User: FliS, a flagellar protein, offers a mostly helical site where greasy side chains lie among charged ones. How does a minibinder cover the first kind while satisfying the second?

Target: MYIQDQKVHFNDVSDPHTTILIVMKELNKSLRKIADPANPASKVRTEFSKAFTSNYILQSSLDFANGGEIAENLYRLYEYCRQQLLKAFARRTDHNLGTCIVLLDEIIQAWEGIGDKKEG

Starting binder: MSELELLFELFIEIFDEWDENGGYFDEEEYEEIIDENEDMDEEEKKRAKSLVKAAEEIFKEMRKYKKEEQ

Co-folded model of the target and the binder:
């Protein structure tokens, strides 16, 4: 069923690491759809909703007490993404979603490496 | 339905109302809906209400970007 492939699925995942990975991937997927010039604004309305929600969850999950400089750097990235999303949502042309996508891809790969060990 | 799925659905509903009403949604109405939700515990209700407030801030900030365009 194609519809189930489009939904965010959280089958009782209680592992914080996996939960964050899922939300990071959802944010990046929505950013790519929003940034794609082939998608008219009406086609990406739901993607803005998903992106804002994902970004909020990621910002809210940060542990500044134990995370130090890494948590501060992630906060700045998520806030940068939120500002680019706001500009895009307001139909401004001075946004840079491309940088958000590239940086978040790098973080996702690093996050997966912690959870999934690969032979190198 | 997991809490994360509920948060995504909540924002979609808020966004739909905001869009349908010409840039307005009733924050207190959503807080009442959350309070009446039998599927949420108190911590989940707090997080859902925090998302409602975040949505209001997003719409306020979006309007500021449109005004600065002038």
């Amino acid at each position: 069923m194609y519809i189930q492939d489009q939904k965010v699925h959280f089958n009782d995942v209680s592992d914080p690491h996996t939960t964050i990975l899922i939300v990071m991937k959802e944010l990046n997927k929505s950013l790519r759809k929003i940034a794609d010039p082939a998608n008219p604004a009406s086609k990406v309305r739901t993607e803005f909703s998903k992106a804002f929600t994902s970004n909020y969850i990621l910002q809210s999950s940060l542990d500044f007490a134990n995370g130090g400089e890494i948590a501060e750097n992630l906060y700045r990235l998520y806030e940068y993404c939120r500002q680019q999303l706001l500009k895009a949502f307001a139909r401004r042309t001075d946004h840079n979603l491309g940088t958000c996508i590239v940086l978040l891809d790098e973080i996702i790969q690093a996050w997966e490496g912690i959870g999934d060990k690969k032979e190198g | 339905m997991s809490e994360l799925e509920l948060l995504f659905e909540l924002f979609i509903e808020i966004f739909d109302e905001w869009d349908e009403n010409g840039g307005y949604f009733d924050e207190e109405e959503y807080e009442e809906i959350i309070d009446e939700n039998e599927d949420m515990d108190e911590e989940e209700k707090k997080r859902a209400k925090s998302l409602v407030k975040a949505a209001e801030e997003i719409f306020k900030e979006m309007r500021k970007y449109k005004k600065e365009e002038q």

Model: The starting design uses its first and third helices, pairing hydrophobic packing with salt bridges. All structures and binding outcomes here are computed predictions, not measurements. Each step is compared with the baseline, the best design so far.

User: Characterise the effect of L7Y with Y65I.

Model: Predicted binding suffers greatly. In helix 1, L7 packs on target I57, which Y7 only grazes. In helix 3, I65 keeps target L86 and R92 but loses tyrosine's hydrogen bonds to Q83 and R92. Either mutation could be responsible.

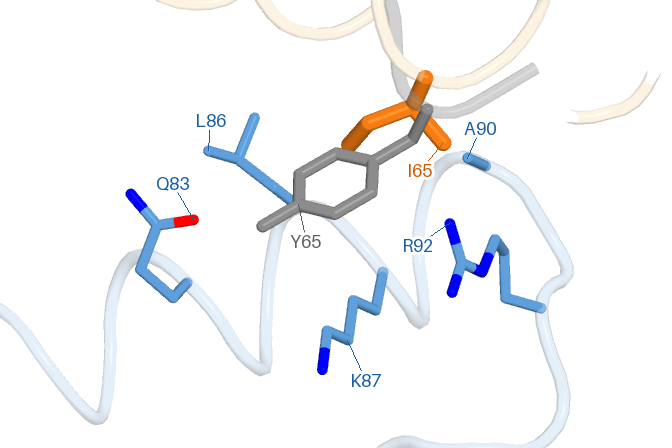
Y65I beside target Q83, L86, K87 and R92, with the old side chain gray, the new orange and the target blue. These views use one predicted model apiece and draw its polar contacts as dashes; the discussion ignores those that don't recur across predictions.

User: Does E5S, F15I and D16W at least match the baseline?

Model: No, it is predicted to fall far short, with no reliable pose. E5 has no steady contact, but F15 packs on target R45 and F89, and D16 pairs with R45. Tryptophan cannot replace that charge, though its share of the blame is unknown.

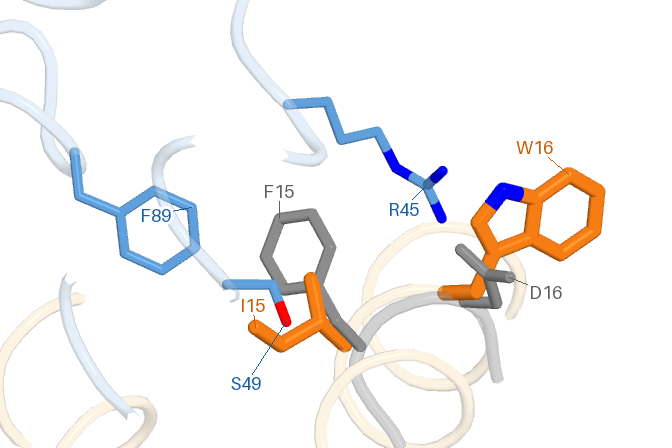
F15I and D16W overlaid on the baseline pose, near target R45, S49 and F89.

User: Up, down or flat after I12T, L51F and A54G?

Model: Far down in the prediction, and the binder cannot be placed with confidence. I12 makes a backbone hydrogen bond to target S49, while L51 and A54 rest on target Y56. Glycine may loosen helix 3, but the three effects are inseparable.

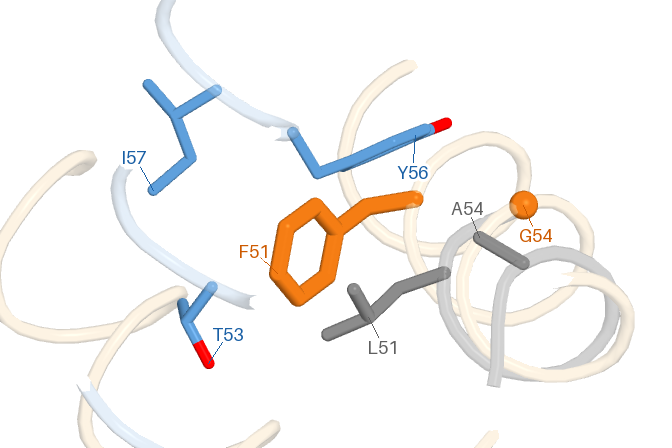
L51F and A54G near target T53, Y56 and I57.

User: What does I58E do?

Model: Modelled binding suffers badly, leaving no trustworthy pose. I58 sits against target F52 and L86, where burying a carboxylate is probably costly.

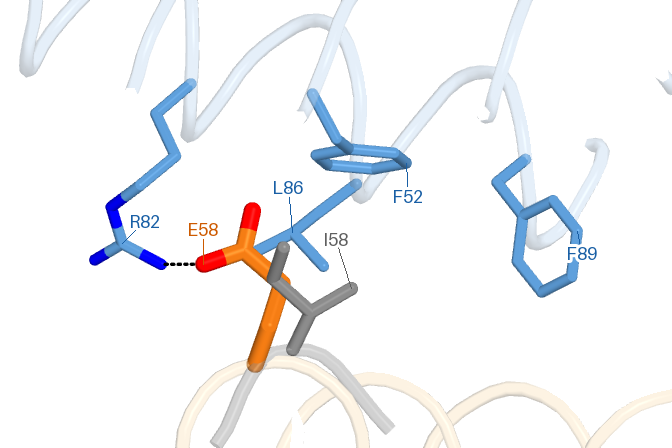
I58E near target F52, R82, L86 and F89.

User: Does E5D with D19S clear the bar?

Model: No, it is predicted to fall short. Neither acid at position 5 holds a steady contact. D19 forms a salt bridge with target R45 that serine cannot, a plausible cause, although some hydrophobic packing also disappears elsewhere.

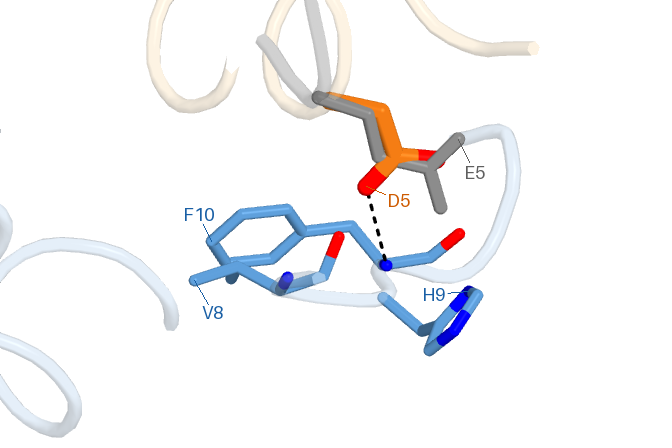
E5D near target V8, H9 and F10.

User: Which way does F59V go?

Model: Sharply down, by prediction, without a dependable pose. F59 packs on target F89. Short, branched valine may leave a gap or suit the helix poorly.

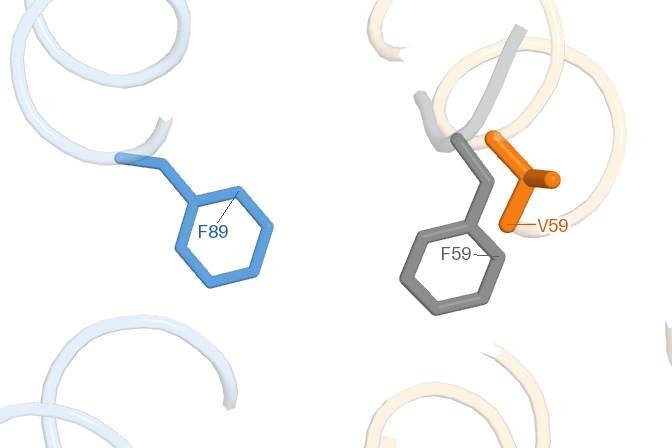
F59V near target F89.

User: How does F8V affect binding?

Model: Predicted binding improves, making this the baseline. F8 touches target K50, T53, S54 and I57, and valine keeps only the first two. However, binder I12 now packs on target S49, and binder L51 on T53. Perhaps the smaller side chain lets the helices settle closer.

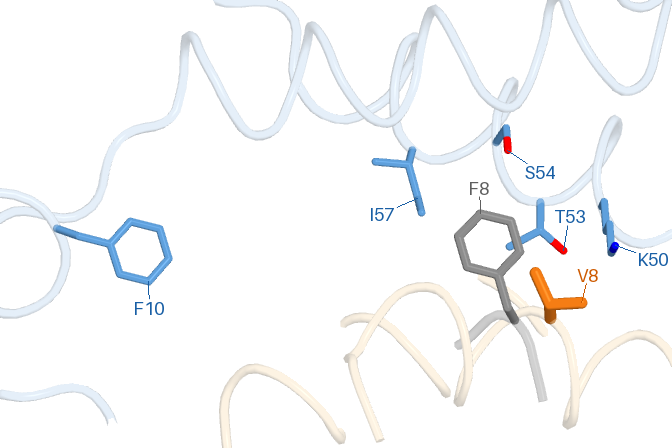
F8V near target K50, T53, S54 and I57.

User: Is S50L with Y65S at least as good?

Model: No, it is expected to be far worse, and its placement is uncertain. S50 lies against target Y56. Serine at 65 keeps a hydroxyl but probably lacks the reach to span target Q83, L86, K87 and R92. Neither mutation is isolated.

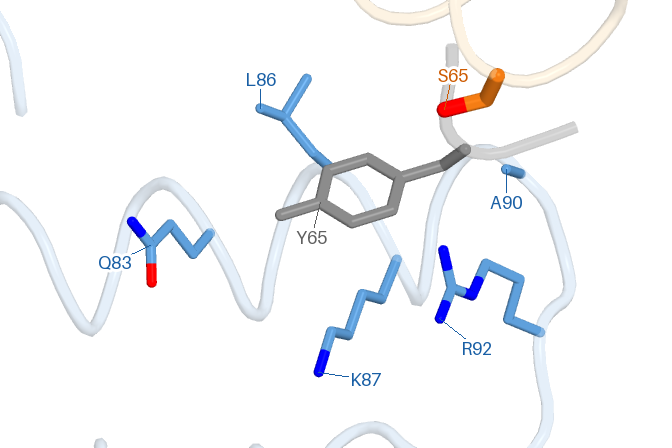
Y65S near target Q83, L86, K87 and R92.

User: And Y65R alone: up, down or flat?

Model: Steeply down in the model, with no credible pose. Arginine removes the ring and brings positive charge near target K87 and R92. All three replacements are consistent with this spot favoring tyrosine's combination of packing and hydrogen bonding.

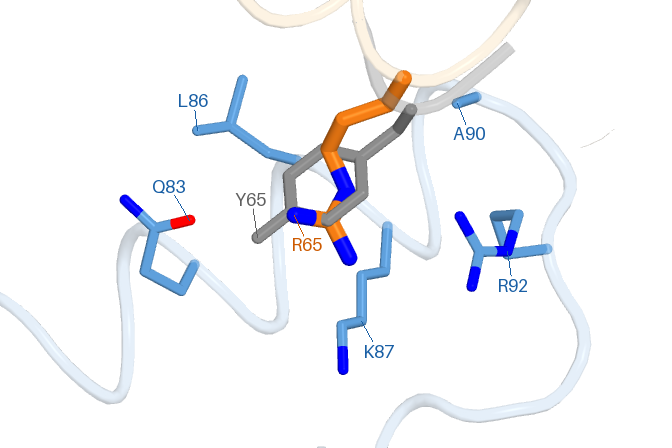
Y65R overlaid on the baseline pose, near target Q83, K87 and R92.

User: Describe the effect of F15L.

Model: Predicted binding suffers heavily. Leucine still touches target R45 and F89, but the pose shifts. Binder I58 and F59 lose F89, and Y65 loses its backbone hydrogen bond to target R92. The ring at 15 may help position both helices.

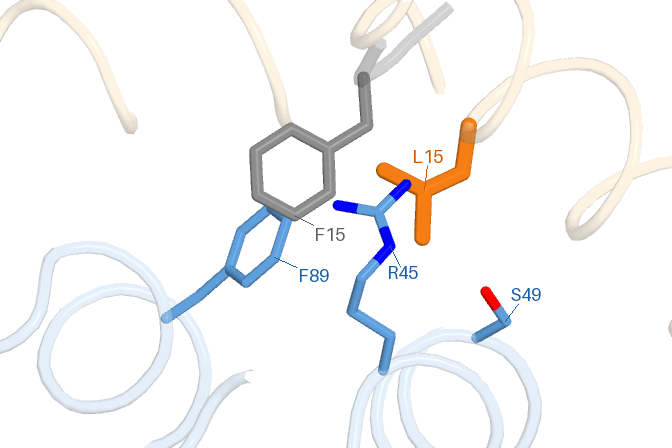
F15L near target R45, S49 and F89.

User: Does L7Y with I12S hold up against the baseline?

Model: No, the prediction puts it far below. Y7 retains packing on target I57, and S12 trades packing on target S49 for a hydrogen bond. Binder I58 loses target F89, and Y65 loses a hydrogen bond to R92. The new polar contact apparently does not compensate.

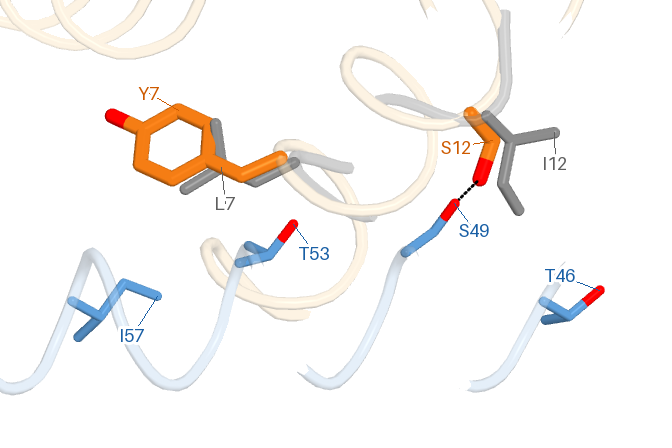
L7Y and I12S near target T46, S49, T53 and I57.

User: Which direction for E69H?

Model: Far down, as computed, with the pose unresolved. E69, at the end of helix 3, lies against target R92. Histidine changes both charge and shape, but one peripheral contact hardly explains so large a drop.

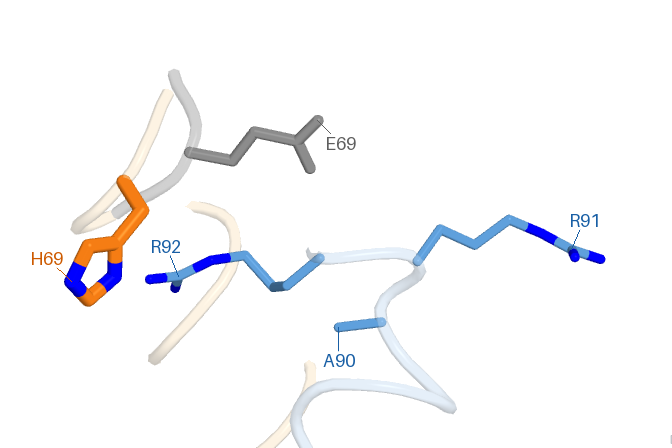
E69H overlaid on the baseline pose, near target A90, R91 and R92.

User: What happens with L51F and E61N?

Model: Modelled binding suffers severely, and no pose is convincing. L51 packs on target T53 and Y56. E61 forms a salt bridge with target R82 and a hydrogen bond to Q83. Shorter, neutral asparagine cannot keep that bridge, though F51 may also contribute.

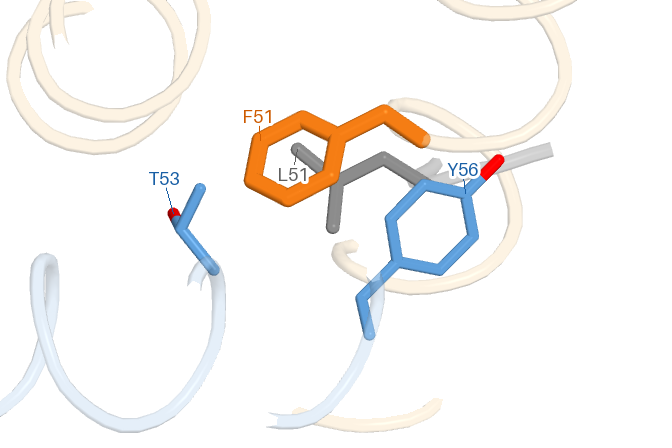
L51F near target T53 and Y56.

User: Does L4F, S50D and E69Q meet the bar?

Model: Yes, it is predicted to surpass the baseline and replaces it. Near the start of helix 1, L4 touches only target E26, while F4 adds F10, S54 and I57. D50 stays on target Y56, and Q69 on R92, so negative charge at 69 seems dispensable. The ring's broader packing is a likely contributor, but is not isolated.

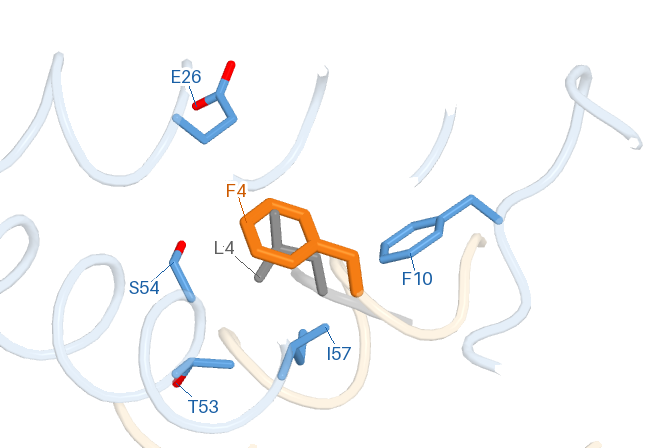
L4F near target F10, E26, S54 and I57.

User: Up, down or flat with F25I, R47I and L51Y?

Model: Down, in the prediction. Loop position 25 has no steady contact either way, and I47 loses R47's backbone hydrogen bond to target Y56. Y51 keeps Y56 and adds hydrogen bonds to target T53, but the pose shifts and binder F4 loses target F10 and E26.

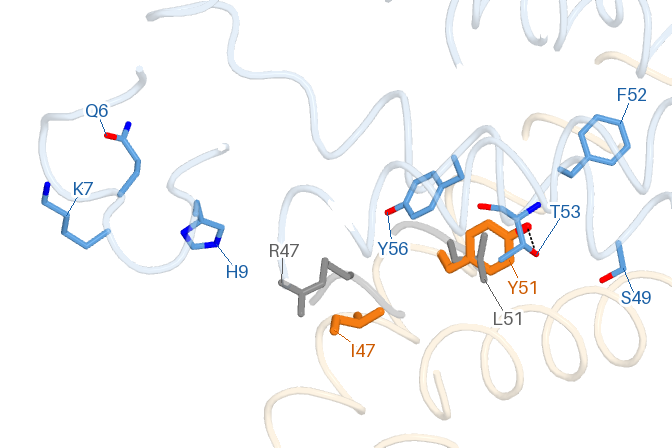
L51Y and R47I near target F52, T53 and Y56.

User: Characterise S2N with I12L.

Model: Predicted binding suffers greatly. N2 loses serine's faint contact with target F10 and N11. I12 only brushes target T46 and S49, whereas L12 packs on S49 and makes a backbone hydrogen bond to it. Binder D19 stops packing on target R45, but these contacts do not explain the size of the loss.

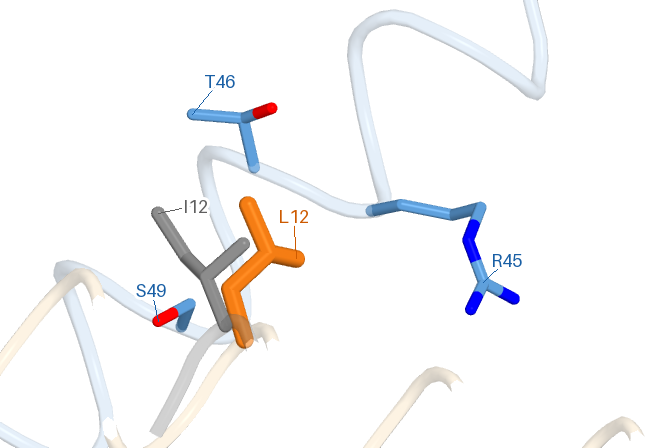
I12L near target R45, T46 and S49.

User: Does L51Y with F59L at least equal the baseline?

Model: Yes, it is predicted to exceed it and is carried forward. Y51 keeps leucine's contact with target Y56 and again hydrogen bonds to T53. L59 only skims target F89, so firm contact there seems optional. The pose shifts, bringing binder F4 and L7 onto T53 while F15 and D19 stop packing on target R45. Since Y51 also appears in a weaker variant, the gain belongs to this pair.

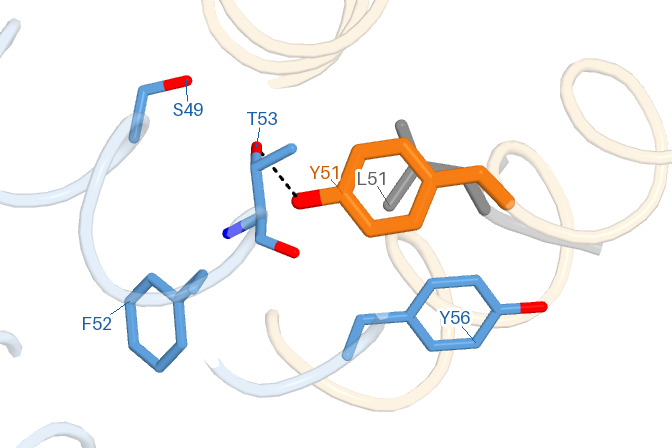
L51Y near target S49, F52, T53 and Y56.

User: Which design is best overall?

Model: The one carrying L4F, F8V, S50D, L51Y, F59L and E69Q. It is predicted to bind far better than the start, with a confidently modelled interface.

Final binder: MSEFELLVELFIEIFDEWDENGGYFDEEEYEEIIDENEDMDEEEKKRAKDYVKAAEEILKEMRKYKKEQQ

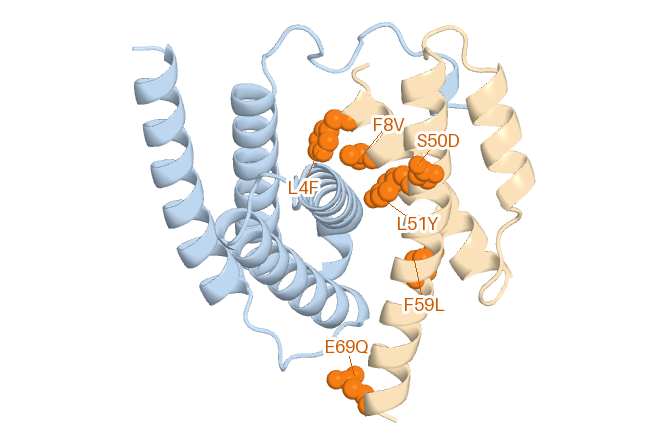
The final complex, with the target pale blue, the binder pale orange and side chains that differ from the start as orange spheres.

User: What does this target want from a binder?

Model: The predictions favor a hydrophobic center, with binder F11, F15, I58 and M62 covering target F52 and F89. On helix 1, they favor a small side chain at 8 and, less certainly, a ring at 4 and isoleucine at 12. On helix 3, Y65 combines packing with hydrogen bonds around target Q83 and R92, and Y51, alongside L59, does likewise at T53. Binder acids D16, E61 and E68 meet target R45, R82 and R92.

The clearest things to avoid, each predicted to hurt on its own, are glutamate at 58, leucine at 15, valine at 59, arginine at 65 and histidine at 69.